The starting design was a 67-residue helical minibinder, modelled against ejaculatory bulb-specific protein 3-like from Nesoprosopis. All structures and binding outcomes described here were computed, and none was measured.

Target sequence: MRCYIVLLTLSLLACTYAQDRYSDRYDNIDILSILGNEQQRNEYYNCLMGMGPCVTEAQNYFKGIFPEMITTNCRKCTPRQNVYLFMVQNWYQRNQPERWTALVNRMNSIQQQSQPSGT

Starting binder sequence: SIEEIARELIEALREAAENGENPKRIQNIAEVIVEIFKEYPDENGDPPAEELLEALEEILEFVDDSQ

The binder lay with its first two helices against a mostly helical face of the target. From helix 1, I2 and I5 met the target's L32, with I5 also reaching L35 and W91, while L9 rested on F86, M87 and N90, and E8 on R94. From helix 2, I29 covered the target's V83 and F86, and V32 its P79, R80 and V83. The binder's I36, F37 and Y40 gathered around the target's L32, with Y40 also hydrogen-bonding to D30 and the neighboring backbone. Binder E39 formed a salt bridge with the target's R80.

The first mutant carried A12G in helix 1 and was predicted to outperform the starting design. Alanine had only grazed the target's F86 and N90, and glycine made similarly light contact there and with R94. Nearby, the binder's E8 gained hydrogen bonds to the target's N90 and N95, and E15 a salt bridge with R94, although binder V32 left P79. Removing the methyl group may have let the helix settle closer to these polar partners. This mutant became the running best.

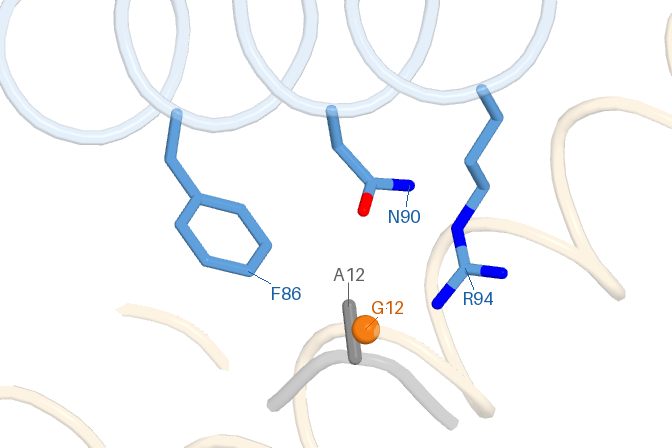
A12G beside the target's F86, N90 and R94, with the old side chain in gray, the new one in orange and target residues in blue. Each close-up shows one of several predicted models, with close polar atoms joined by dashes; some don't hold up in repeat predictions, and the text doesn't count them.

The mutant combining L13F in helix 1 with E39Y in helix 2 was a far worse predicted binder than the running best. L13 had leaned on the target's F86, and E39 had paired with its R80. No reliable pose emerged for the mutant, so its contacts were unknown. Tyrosine cannot form a salt bridge and phenylalanine needs more room than leucine, so either mutation could have been responsible.

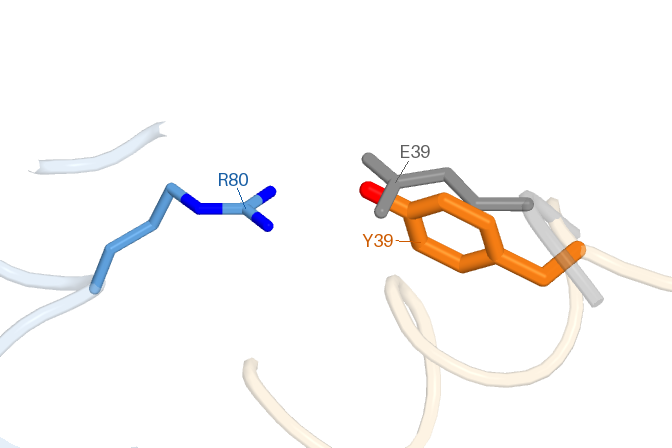
E39Y near the target's R80, with the mutant laid onto the earlier design's pose.

In the computation, L9T in helix 1 together with E43K in helix 2 appeared to boost binding. The smaller threonine kept leucine's contacts with the target's F86 and M87 but gave up N90, and binder position 43 had no lasting target contact with either charge. Binder S1 gained a backbone hydrogen bond with the target's G36, which I5 now also touched, while E8 stopped lying against R94 and I36 against L32. Less bulk at position 9 may have reseated helix 1, though the two mutations were not separated. Both joined A12G in the running best.

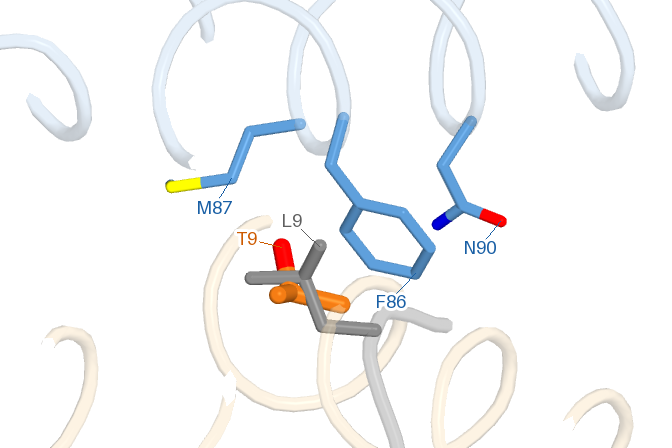
L9T with the target's F86, M87 and N90.

Bearing E8D, I29P and E39K, the binder was expected to bind much less strongly than the running best. In helix 1, the shorter D8 kept the backbone hydrogen bond to the target's N90 and lay against R94, but lost the bond to N95. In helix 2, P29 held the target's V83 but not F86, and K39 lost the salt bridge, placing a positive charge where the target offered R80. Each mutation removed an interaction, so none could be singled out.

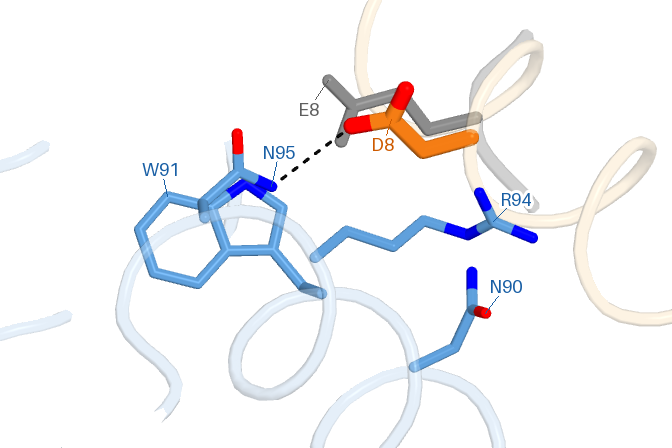
E8D among the target's N90, W91, R94 and N95.

With E11Y and E15L in helix 1, the interface was predicted to bind about as well as that of the running best. Y11 lay against the target's R94, which glutamate had only brushed, while L15 lost the salt bridge to that same arginine. The new ring contact may have offset the loss, or the bridge may have contributed little. Neither mutation was kept.

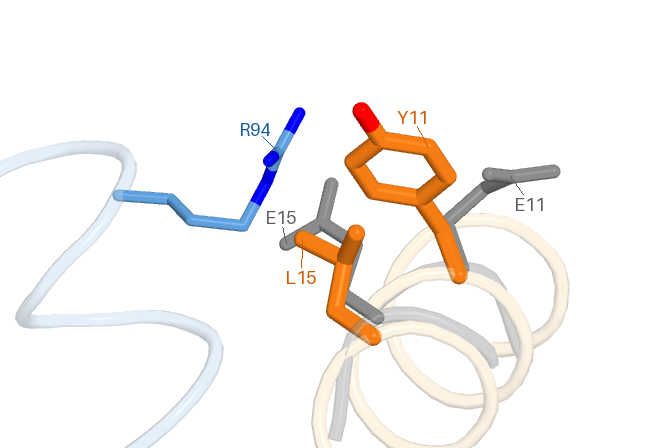
E11Y and E15L near the target's R94.

Edited by L13T in helix 1 and I36V in helix 2, the binder was expected to bind about as strongly as the running best. T13 scarcely reached the target's F86, and V36 touched its L32 where isoleucine had touched V83. Binder E35 gained a salt bridge with the target's R80 and Y40 a hydrogen bond to S33, while S1 lost its backbone bond and T9 its contact with F86. Smaller side chains seemed tolerable here, perhaps because gains and losses balanced.

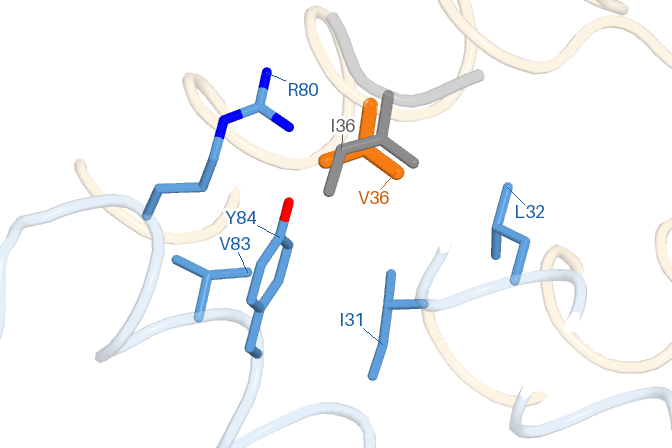
I36V with the target's I31, L32, R80, V83 and Y84.

The mutant carrying G12S and I36D underperformed the running best in predicted binding. In helix 1, S12 hydrogen-bonded to the target's N90 and R94, and in helix 2, D36 traded a nonpolar contact with V83 for a salt bridge with R80. However, binder E15 lost its bridge to R94, and S1 and I5 came away from the target's G36. The new polar bonds may not have repaid the cost of crowding position 12 or of placing a charge beside a hydrophobic patch.

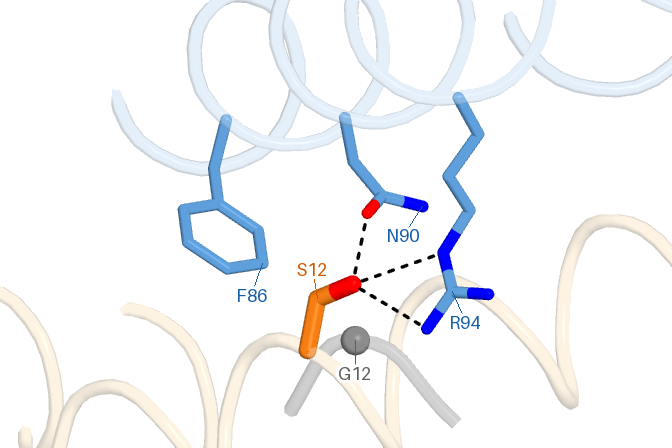
G12S beside the target's F86, N90 and R94.

The helix 2 mutant with E31L, D42A and N44H was a better predicted binder than the running best. None of these positions touched the target consistently, before or after. Elsewhere, binder E11 settled against the target's R94, and I36 returned to its L32. The contacts did not explain the gain well, and the removal of negative charge or a shift in the helix may have acted indirectly. All three mutations were carried into the running best.

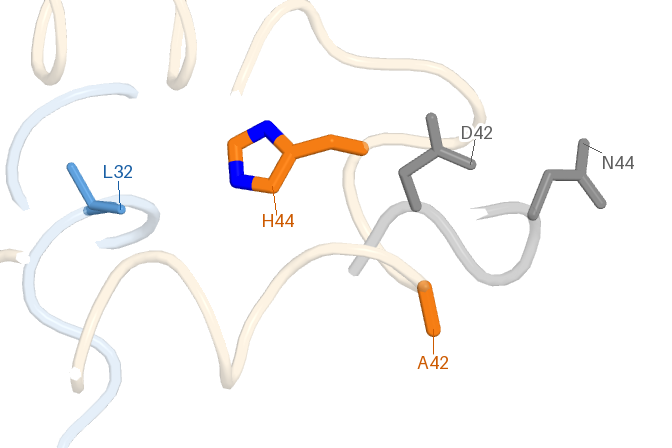
N44H and D42A with the target's L32, the old binder laid onto the new pose.

In the model, E35L with Y40Q in helix 2 appeared to be neutral. Binder position 35 only skimmed the target's R80 as either residue. Q40 stayed against the target's L32 as tyrosine had, and binder I36 added a contact with the target's I31. An aromatic ring therefore seemed dispensable at position 40. The running best was unchanged.

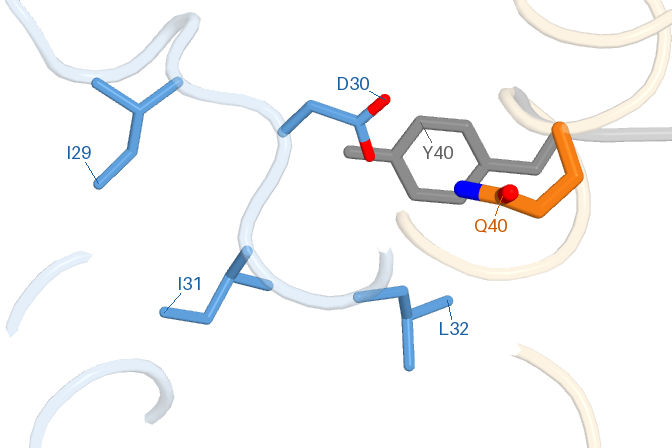
Y40Q with the target's I29, D30, I31 and L32.

Bearing E3P in helix 1 and N28E and I33L in helix 2, the binder had essentially unchanged predicted strength. Binder positions 3 and 28 stayed clear of the target. L33 rested on the target's V83 and M87, where isoleucine had just grazed V83, but binder T9 lost M87. One contact with the methionine may simply have replaced another, and the mutations were not kept.

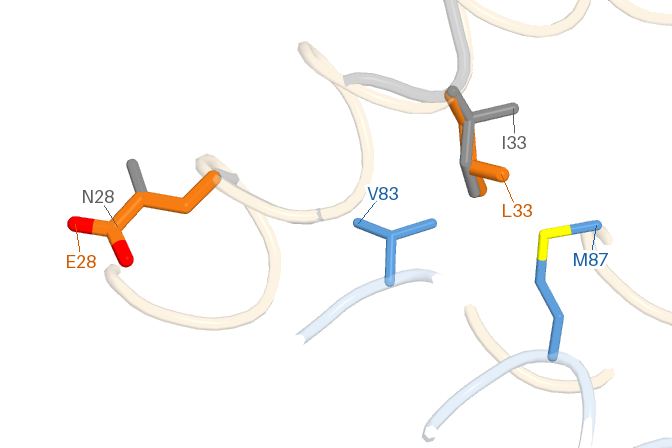
I33L and N28E, shown with the target's V83 and M87.

With L53I, A55T and I59L in helix 3, the interface was predicted to bind worse than that of the running best. None of these residues engaged the target, and the only contact change was binder I33 settling on the target's V83, which did not explain the decline. Isoleucine and threonine branch close to the backbone and suit helices less than leucine and alanine, so the binder's own fold may have suffered.

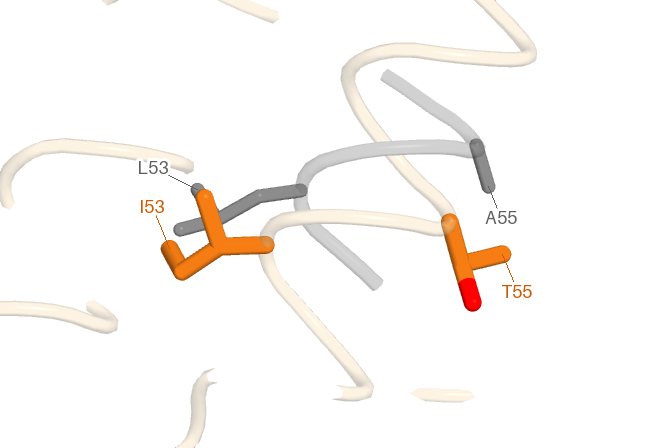
L53I and A55T, with no target residue close enough to be drawn.

Edited by I29P alone, the binder was expected to bind less strongly than the running best. Isoleucine had spanned the target's V83 and F86, whereas proline made only glancing contact with V83. Binder I33 moved onto V83, and E11 left the target's R94. Proline probably both uncovered hydrophobic surface and strained helix 2, since it lacks a backbone hydrogen-bond donor. It may also have contributed to the larger predicted drop alongside E8D and E39K.

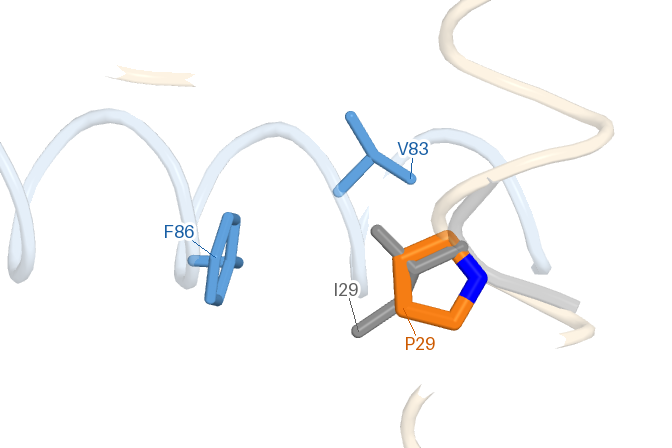
I29P beside the target's V83 and F86.

The mutant carrying E11Q in helix 1 and V32I in helix 2 roughly matched the running best in predicted binding. Q11 lay along the target's R94 as glutamate had, suggesting that this contact did not need a charge. I32 kept valine's contacts with the target's P79, R80 and V83, and binder I36 also reached the target's I31. These conservative mutations brought no clear benefit and were dropped.

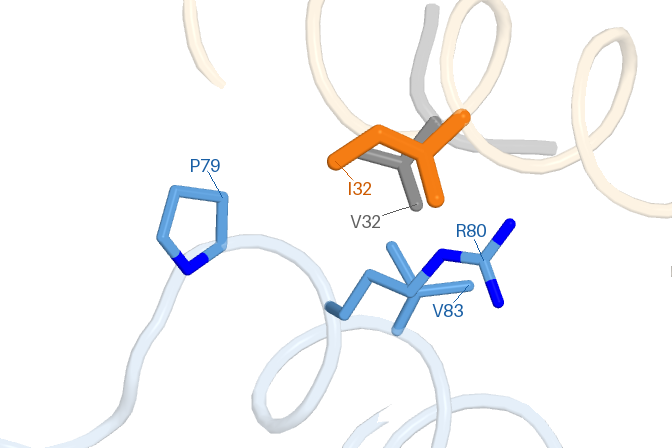
V32I against the target's P79, R80 and V83.

The mutant with S1W, E15K and Y40F was a far worse predicted binder than the running best. At the binder's N-terminus, W1 lost serine's light contact with the target's G36, while F40 in helix 2 stayed on the target's L32. In helix 1, K15 lost the salt bridge with the target's R94, and E11 left that arginine too. Binder K43 newly touched the target's D30. Because the earlier mutant with E15L had lost the same bridge without penalty, repulsion between lysine and arginine was a likelier cause, though the bulky tryptophan could not be excluded.

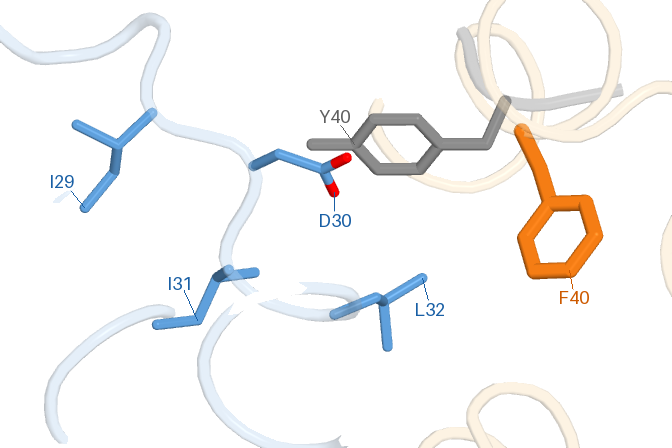
Y40F with the target's I29, D30, I31 and L32.

In the computation, L13F in helix 1 with I29H and F37W in helix 2 appeared to compromise binding severely. F13 still met the target's F86, H29 its V83 and F86, and W37 its L32, so the contacts did not account for the loss. Larger rings may have fitted poorly, and histidine brought polarity to a nonpolar patch. Both mutants containing L13F fared badly, but it was never tested alone.

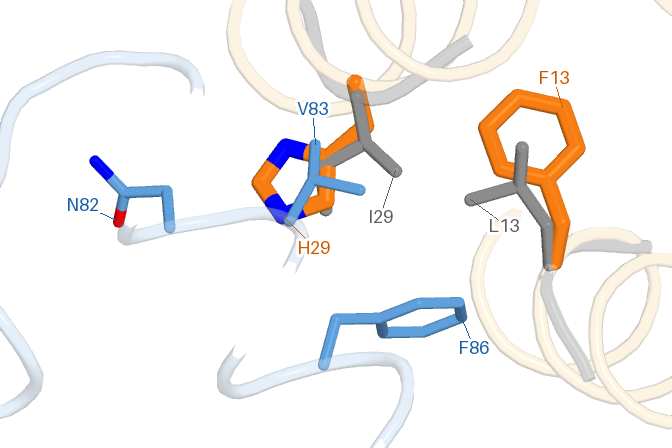
I29H and L13F with the target's N82, V83 and F86.

Bearing N28E alone, the binder was predicted to bind with about the same strength as the running best. This helix 2 position had no lasting target contact as either residue, consistent with the neutral result alongside E3P and I33L. The mutation was not kept.

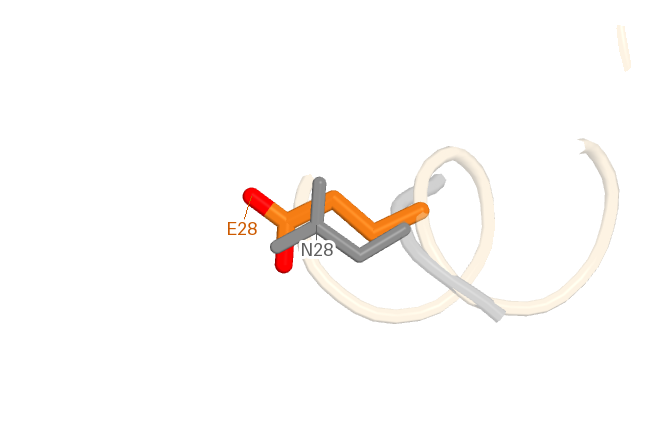
N28E, with no target residue close enough to be drawn.

The best design overall carried L9T, A12G, E31L, D42A, E43K and N44H. It was predicted to bind far better than the starting design, and its interface was modelled with confidence.

Final binder sequence: SIEEIARETIEGLREAAENGENPKRIQNIALVIVEIFKEYPAKHGDPPAEELLEALEEILEFVDDSQ

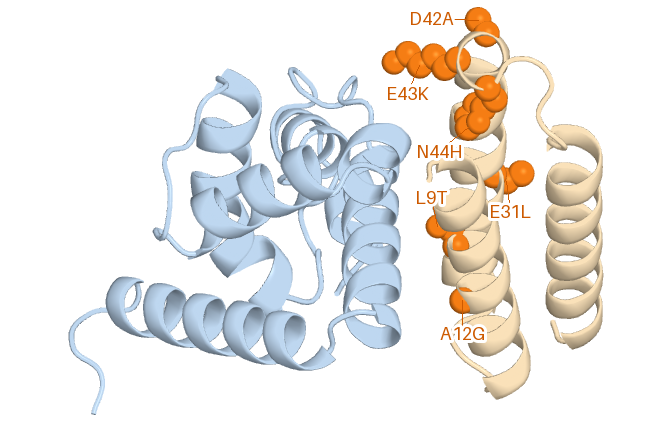
The whole final complex, with the target in pale blue, the binder in pale orange and side chains that differ from the start as orange spheres.

The predictions favored nonpolar cover for the target's L32 region, supplied by binder I2, I5, I36, F37 and Y40, and for its V83, F86 and M87, supplied by T9, L13, I29 and V32. Glycine was favored over alanine at binder position 12, and threonine suited position 9. Around these patches, the best design kept E8 hydrogen-bonded to the target's N90 and N95, E15 paired with R94, and E39 paired with R80. Binder positions 11, 28, 35 and 40 tolerated the substitutions seen in neutral mutants.

The clearest thing to avoid in the predictions was proline at binder position 29. With less certainty, because the mutations came in groups, they also disfavored lysine at 15, loss of the acid at 39, a charge at 36, larger rings at 13, 29 and 37, and the changes tried in helix 3.